The starting design was an antibody Fv modelled against a bacterial DUF6429 domain-containing protein, where it lay across several strands and an arginine-rich loop.

Target sequence: MDKTNPEKAVKELTMLLMYLTRFNGRGHLGSDLDMSWKGYDFDIISELDEEDYIRQGSRRSKSVVITDEGMKLSRELLAKYNILDWK

Starting design: VH: EVQLVESGGGLVQPGRSLRLSCTASGFPFGVFKMSWVRQAPGKGLEWVAEIEYEEPGYHTEYAESVKGRFTISRDDSKSIVYLQMNSLRTEDTALYYCTREDFVYDEETLTIYNWLGVWGKGTTVTVSS VL: DIQMTQSPSSVSASVGDRVTITCRASQSIYSYLNWYQQKPGKAPKLLIYAASKLESGVPSRFSGSGSGTDFTLTISSLQPEDFASYFCQQSDYDPLTFGGGTKVEME

Co-folded model of the target and the binder:
């Protein structure tokens, strides 16, 4: 049985938690966005942003957008951690 | 058709309290961040307070000049934002605007930009002896 | 707090003039800078967001430029309806702060 490095696991579980607690944000031009709280470890948020799984806004923002790639990764992580998706 | 209407302004003595109300209509109020911005006579604009909607957790922020004296709150069932103003001072004299914060996800820069997109006409607060 | 220093505080101009207004932030705000127009007795109206992006319905004679700390609003050919006050506003860090405003008045 292969063990996931704890540091990697914390990052993956953070992404998965953001996905599972996501909410809908309505943009100015009517677009609906998958959004999540920003209130996780700064370094992890920065890495997820750099890897294009989330997008941060301004420093005052308390939330981020989950990108299409972040949504895709999160669904893969559901399977990895044996978690049912919302329906 | 999107509209914000402020009320509750008036003339009060220093040290007294007022409660401002802002009634929203024409948009889904419960998914927007709301703010108060004030403008003293002949002066510039000063952001006063903001309140998130329920899903982010109703987080609030205040300008340092009003922190501890003013409280922003909202009632989503009535589509109303409130500003409770306690211990009023003469420097609180201003026209108070209710505002809705709008944002866009810009695909060119891959980031979120925001602004105060909807403003009411304001309600006047005068604090003097 | 991020201080926004706006200049000039006023400008006298004629219809057809090019008007330039500047705004300086006390620290980098990247491109989180908005420009508003306010006519007497009215609430402010958004002109430009993200330093350079025009809001829908804003005439193309308005343009914005800059990033970091130095920003410019330009009206390429002033029209009668452009006599108003203009405010920059940073939206990067709390508290939200506005420039002191620029009143554009008829010469």
């Amino acid at each position: 049985m292969d063990k996931t490095n704890p540091e990697k696991a914390v990052k993956e579980l953070t992404m998965l938690l953001m996905y599972l607690t996501r909410f809908n944000g309505r943009g100015h031009l009517g677009s609906d966005l998958d959004m999540s709280w920003k209130g996780y470890d700064f370094d992890i948020i920065s890495e997820l942003d750099e890897e294009d799984y989330i997008r941060q806004g301004s420093r005052r923002s308390k939330s981020v957008v989950i990108t299409d790639e972040g949504m895709k990764l999160s669904r893969e992580l559901l399977a990895k951690y044996n978690i049912l998706d919302w329906k | 058709e999107v509209q914000l209407v402020e009320s509750g302004g008036g003339l009060v003595q220093p040290g007294r309290s007022l409660r401002l109300s802002c009634t929203a209509s024409g948009f889904p109020f419960g998914v927007f961040k709301m703010s108060w911005v004030r403008q003293a006579p002949g002066k510039g604009l000063e952001w006063v307070a903001e309140i998130e909607y329920e899903e982010p957790g109703y987080h609030t922020e205040y300008a340092e000049s009003v922190k501890g004296r003013f409280t922003i709150s909202r009632d989503d069932s009535k589509s109303i934002v409130y500003l409770q103003m306690n211990s009023l001072r003469t420097e609180d004299t201003a026209l108070y605007y209710c505002t809705r914060e709008d944002f866009v996800y810009d695909e060119e820069t891959l980031t979120i930009y925001n602004w105060l997109g909807v403003w009411g006409k304001g309600t006047t607060v005068t604090v003097s002896s | 707090d991020i201080q926004m220093t706006q200049s000039p505080s006023s400008v006298s101009a004629s219809v057809g003039d090019r008007v330039t207004i500047t705004c300086r932030a006390s620290q980098s705000i990247y491109s989180y800078l908005n420009w508003y127009q306010q006519k007497p007795g009215k609430a402010p109206k958004l002109l430009i967001y993200a330093a350079s992006k025009l809001e829908s319905g804003v005439p193309s004679r308005f343009s914005g430029s800059g990033s970091g700390t130095d920003f410019t609003l330009t009206i390429s050919s002033l029209q009668p309806e452009d006599f108003a006050s203009y405010f920059c506003q940073q939206s990067d860090y709390d508290p939200l702060t506005f420039g002191g405003g620029t009143k554009v008045e008829m010469e």

Binder residues carry the prefix H: (heavy chain) or L: (light chain), and target residues have none. Numbering is sequential along each chain rather than by an antibody scheme. All structures and binding outcomes here came from computation, not from experiment.

On the strands, CDR-H2 rested against F23 and W37, while CDR-H3 covered G25 to H28, L33, M35 and V65. In the loop, the light chain held G57 to R59, and R60 formed salt bridges with H:E50, H:E101 and L:D94. Each trial was made from, and compared with, the best design so far, called the template.

## Trial 1: H:L110K

H:L110, a CDR-H3 leucine lying against R55, was replaced by lysine. The substitution was predicted to be tolerated, and the template was unchanged. Lysine still packed against R55 despite their like charges, perhaps because its flexible stem could stand in for leucine.

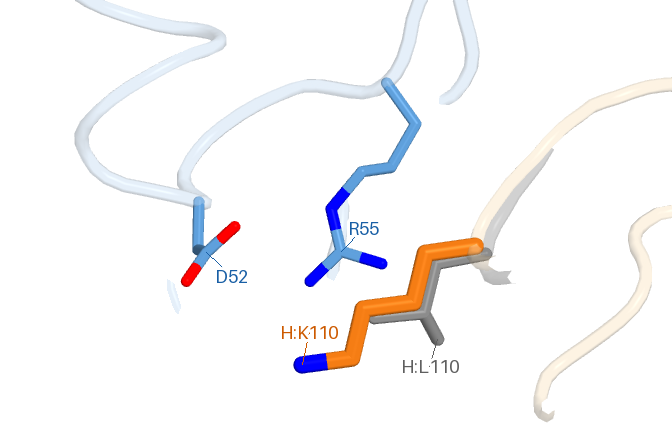
H:L110K beside D52 and R55, with the old side chain gray, the new one orange and target residues blue. The close-ups each come from a single predicted structure, whose polar contacts are dashed; the text follows the consensus of the predictions, so the two can differ.

## Trial 2: H:Y105F

This substitution removed the hydroxyl from a CDR-H3 tyrosine touching L33 and R55. It was predicted to be neutral and was not carried forward. Phenylalanine kept L33 and exchanged R55 for V65, suggesting that the hydroxyl was dispensable here.

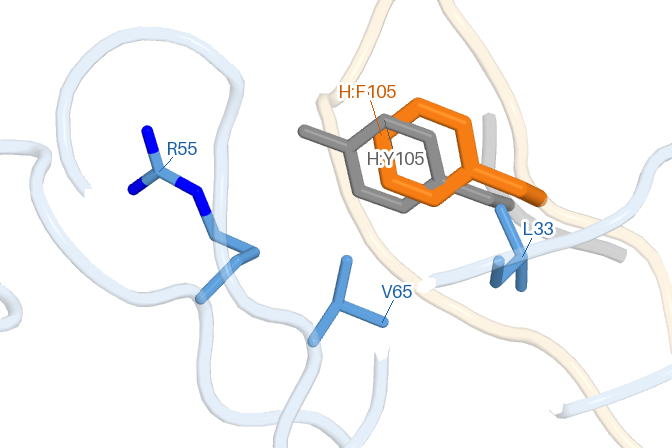
H:Y105F with target residues L33, R55 and V65.

## Trial 3: L:Y93I

In CDR-L3, isoleucine replaced a tyrosine that leaned on R59. Predicted binding stayed about the same, as did the template. Isoleucine also met R59, so this contact apparently did not require a ring.

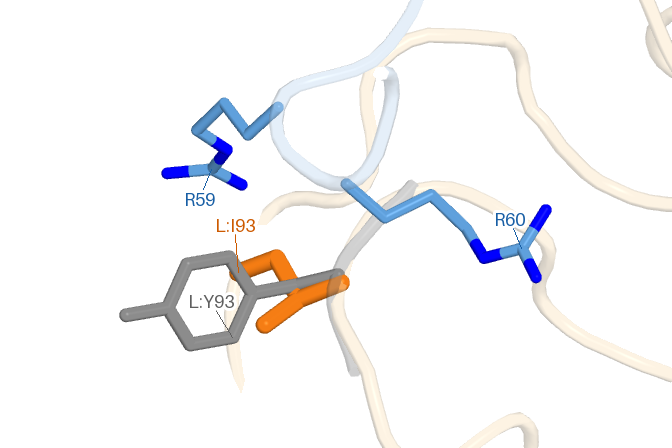
L:Y93I next to R59 and R60.

## Trial 4: H:F103R + L:D92A

H:F103 in CDR-H3 had covered G25, R26, G27, L33 and M35, with a backbone hydrogen bond to H28. L:D92 in CDR-L3 had formed a salt bridge with R59 and hydrogen bonds to the backbone of R59 and R60. Changing them to arginine and alanine was predicted to be severely damaging, and the pair was discarded. The variant could not be placed reliably on the target. A positive charge on a largely nonpolar patch and a lost salt bridge were both plausible causes, but they were not separated.

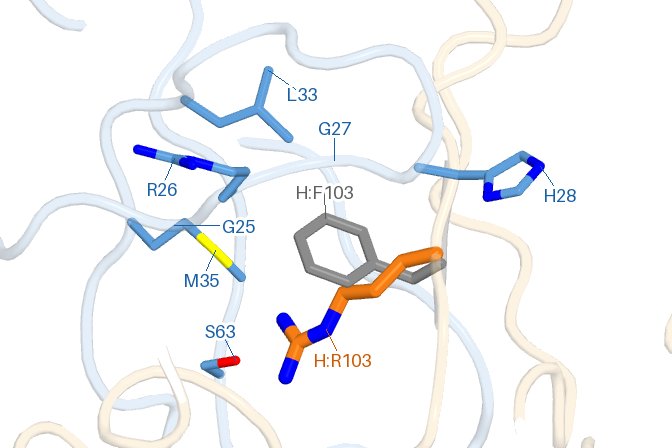
H:F103R overlaid on the template's pose, with G25 to H28, L33, M35 and S63.

## Trial 5: L:Y32I

The CDR-L1 tyrosine L:Y32, which lay over G57 and S58 and hydrogen-bonded to their backbone, became isoleucine. The prediction was strongly damaging, so tyrosine stayed. No dependable binding arrangement emerged, probably because isoleucine offered the loop neither a flat ring nor a hydroxyl.

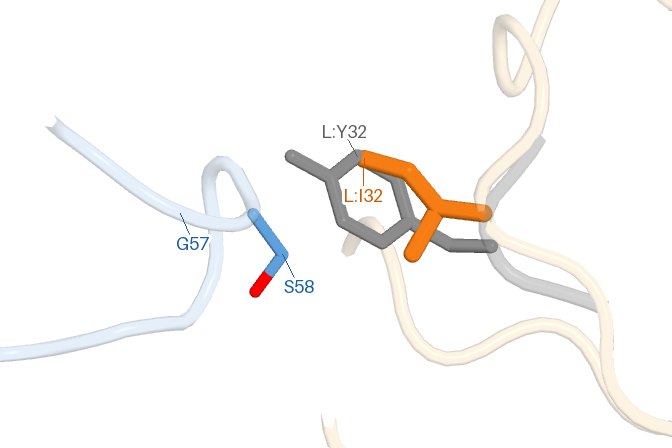
L:Y32I at G57 and S58.

## Trial 6: H:I112F + L:Y30G

Phenylalanine replaced H:I112, which contacted V65 from CDR-H3, and glycine replaced L:Y30, which grazed R59 from CDR-L1. Together they were predicted to be damaging and were not kept. The new ring reached M35, G57 and S63 to V65, while the glycine made no lasting contact. H:V104 and H:Y105 engaged H28, but H:F103 lost G25 to R26 and G27. The larger side chain may have displaced CDR-H3, although the glycine could also have contributed.

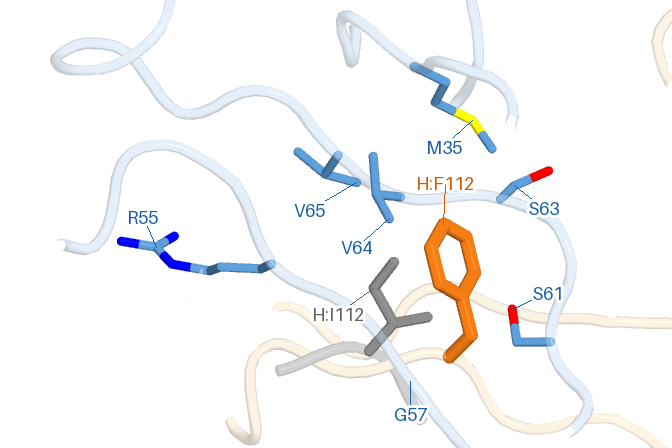
H:I112F among target residues including M35, G57 and S63 to V65.

## Trial 7: H:E101I

Isoleucine took the place of the CDR-H3 glutamate that paired with R60. This was predicted to be highly damaging, and the template stood. The complex could no longer be modelled with confidence, suggesting that R60 needed this negative charge despite its other acidic partners.

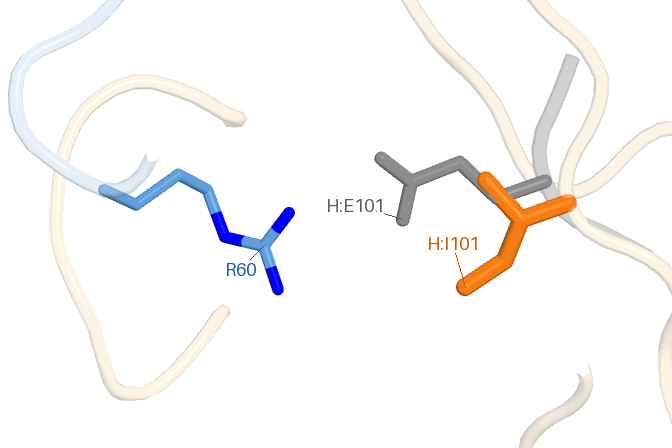
H:E101I beside R60.

## Trial 8: H:W115L

H:W115 in CDR-H3, which rested on H28, was reduced to leucine. The change was predicted to be tolerated but was not adopted. Leucine still touched H28, and H:D102 joined it there. H:I112 gained V64, while H:T111 lost its hydrogen bond to Q56. A smaller hydrophobic group seemed sufficient.

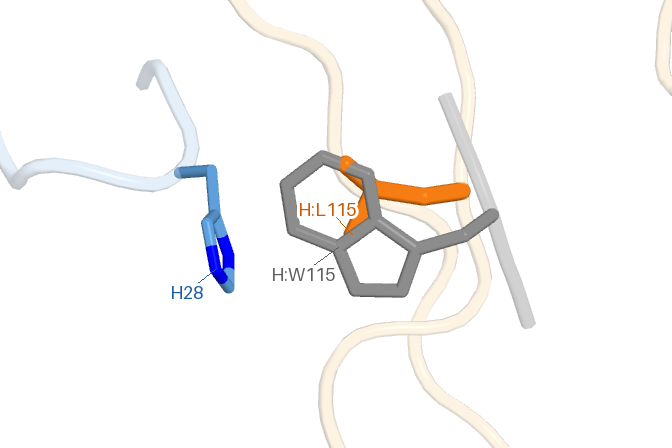
H:W115L next to H28.

## Trial 9: L:E55Q

In CDR-L2, a glutamate hydrogen-bonded to H28 became glutamine. The predicted effect was negligible, leaving the template in place. Glutamine made no persistent target contact, and packing shifted modestly elsewhere, so the original bond probably contributed little.

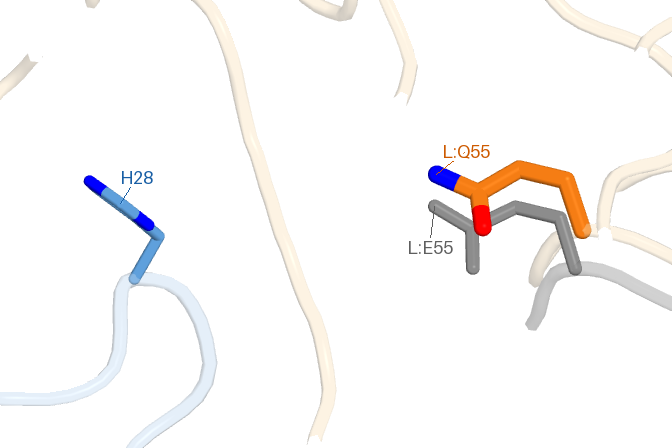
L:E55Q with target residue H28.

## Trial 10: H:P56L

Leucine replaced the CDR-H2 proline that sat against F23 and W37. The substitution was predicted to be advantageous, and this variant became the template. Leucine retained both aromatic partners and reached S63. In CDR-H3, H:I112 gained contact with Q56 and V64 and took over from H:T111 in hydrogen-bonding to the Q56 backbone. Leucine may have filled the site more fully, or freed the backbone to settle.

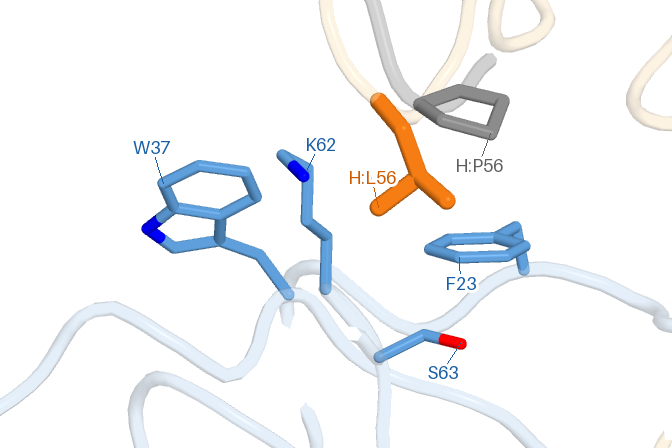
H:P56L with F23, W37, K62 and S63.

## Trial 11: H:N114S

H:N114 in CDR-H3, which only brushed R60, was shortened to serine. Predicted to be tolerated without benefit, the substitution was left out. Serine was just as marginal to R60, consistent with a minor role for this side chain.

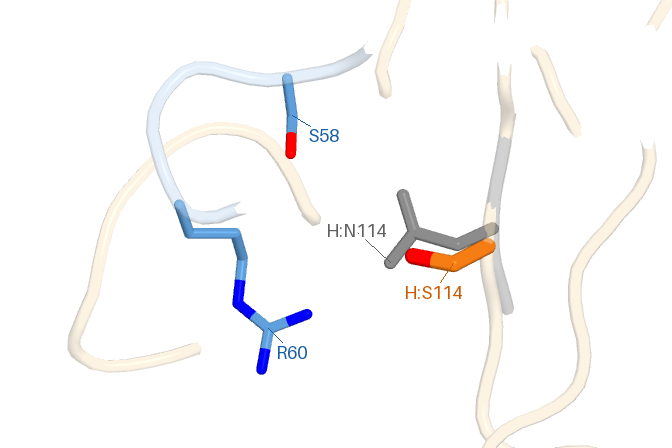
H:N114S near S58 and R60.

## Trial 12: H:V31D + H:L110K

Aspartate replaced H:V31, which scarcely reached R26 from CDR-H1, and lysine again replaced the leucine against R55. The combination was predicted to be advantageous, and both substitutions entered the template. H:D31 packed against R26 and formed a salt bridge with it, and H:P28 also met R26. H:K110 lay against R55 as in trial 1. Because lysine alone had been neutral on the earlier template, the new salt bridge was the likelier source of the gain, although H:V31D was not tested alone.

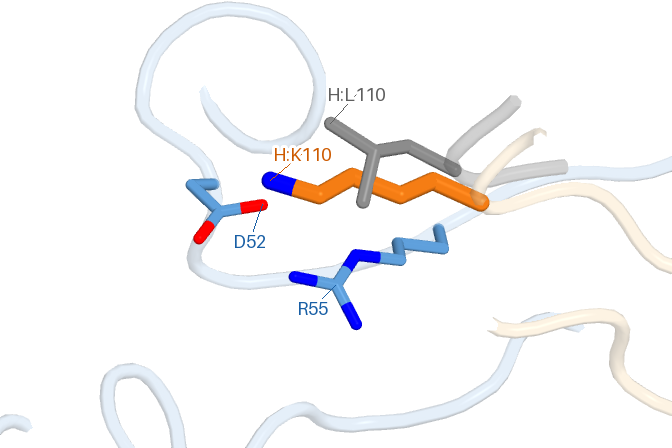
H:L110K, one of the paired substitutions, with D52 and R55.

## Trial 13: H:P28E + H:L56G

H:P28 in CDR-H1, in contact with R26, became glutamate. H:L56, by now touching F23, W37, K62 and S63, became glycine. The pair was predicted to be very damaging and was rejected. Glutamate found no stable partner, and glycine retained only a glancing contact with W37. H:F32 also lost R26, and H:I112 no longer packed against Q56 or V64. Lost packing at either substituted position could have been responsible.

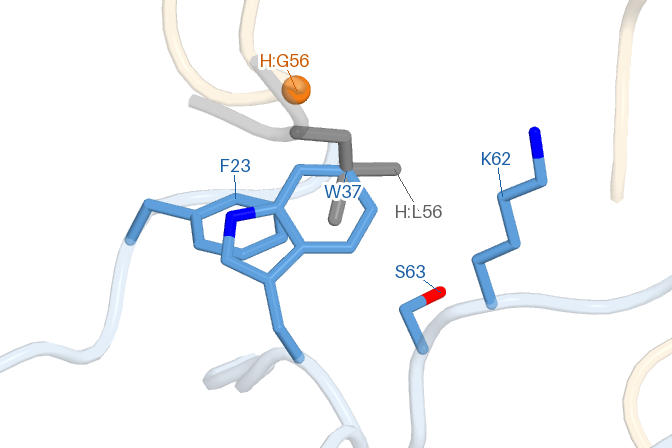
H:L56G beside F23, W37, K62 and S63.

## Trial 14: H:L56F

The same CDR-H2 leucine, set against F23, W37, K62 and S63, was enlarged to phenylalanine. A strongly damaging effect was predicted, and leucine was retained. The ring touched the same residues, and L:Q27 gained a hydrogen bond to R59, so the contacts did not explain the result. A poorer fit of the rigid ring was one possibility.

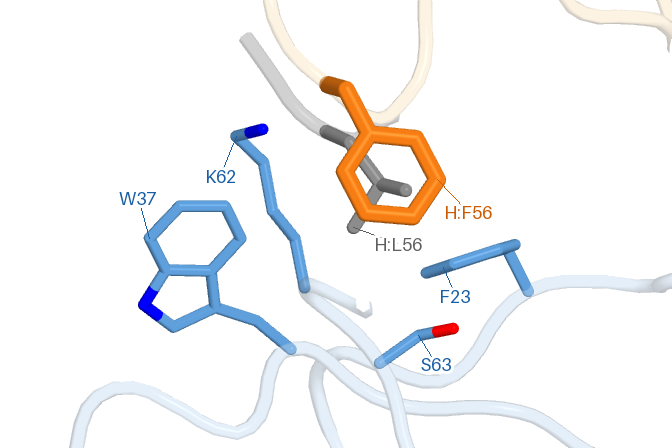
H:L56F among F23, W37, K62 and S63.

## Trial 15: H:L56P

This trial restored the starting proline in place of the leucine contacting F23, W37, K62 and S63. The reversion was predicted to be damaging, and the template was kept. Proline touched only F23, H:Y105 lost a hydrogen bond to R55, and H:I112 lost its packing with Q56 and V64. As in trial 10, leucine appeared to help seat CDR-H3 as well as fill its own site.

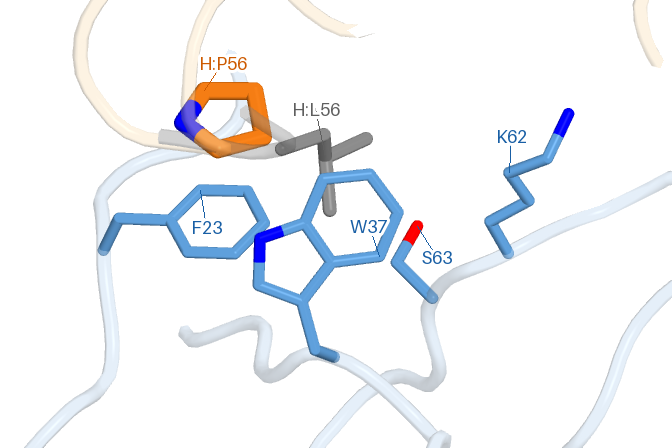
H:L56P with target residues F23, W37, K62 and S63.

## The final design and the target's preferences

The best design was the trial 12 variant, H:V31D + H:P56L + H:L110K. Its predicted binding was far better than that of the start, and its interface was modelled with moderate confidence.

Final design: VH: EVQLVESGGGLVQPGRSLRLSCTASGFPFGDFKMSWVRQAPGKGLEWVAEIEYEELGYHTEYAESVKGRFTISRDDSKSIVYLQMNSLRTEDTALYYCTREDFVYDEETKTIYNWLGVWGKGTTVTVSS VL: DIQMTQSPSSVSASVGDRVTITCRASQSIYSYLNWYQQKPGKAPKLLIYAASKLESGVPSRFSGSGSGTDFTLTISSLQPEDFASYFCQQSDYDPLTFGGGTKVEME

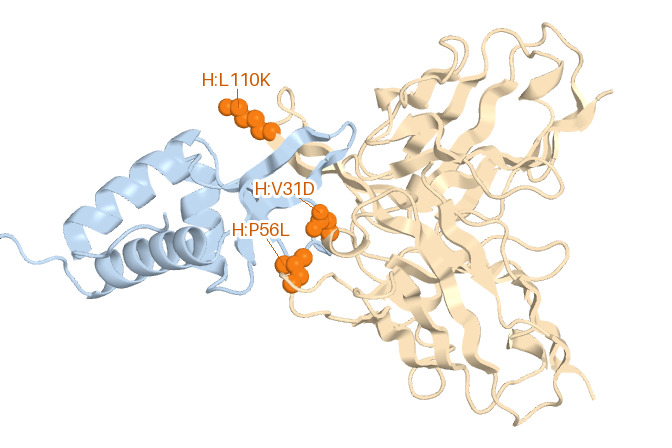
The final complex, with the target pale blue, the binder pale orange and side chains that differ from the start as orange spheres.

The predictions favored acidic partners for the target's arginines: most clearly H:E101 for R60, alongside H:E50 and L:D94, and probably H:D31 for R26. They also favored tyrosine at L:32 against G57 and S58, and a medium-sized aliphatic side chain at H:56 against F23 and W37, where leucine outperformed proline and phenylalanine. The aromatic H:F103 on the strands and the acidic L:D92 at R59 appeared worth preserving, although they were only changed together.

H:105, H:110, H:114, H:115, L:55 and L:93 each tolerated the one alternative tried. The predictions argued against removing the charge of H:E101, trading L:Y32 for isoleucine or putting an aromatic ring at H:56. Less directly, paired substitutions cautioned against arginine at H:103, extra bulk at H:112 and glycine at H:56.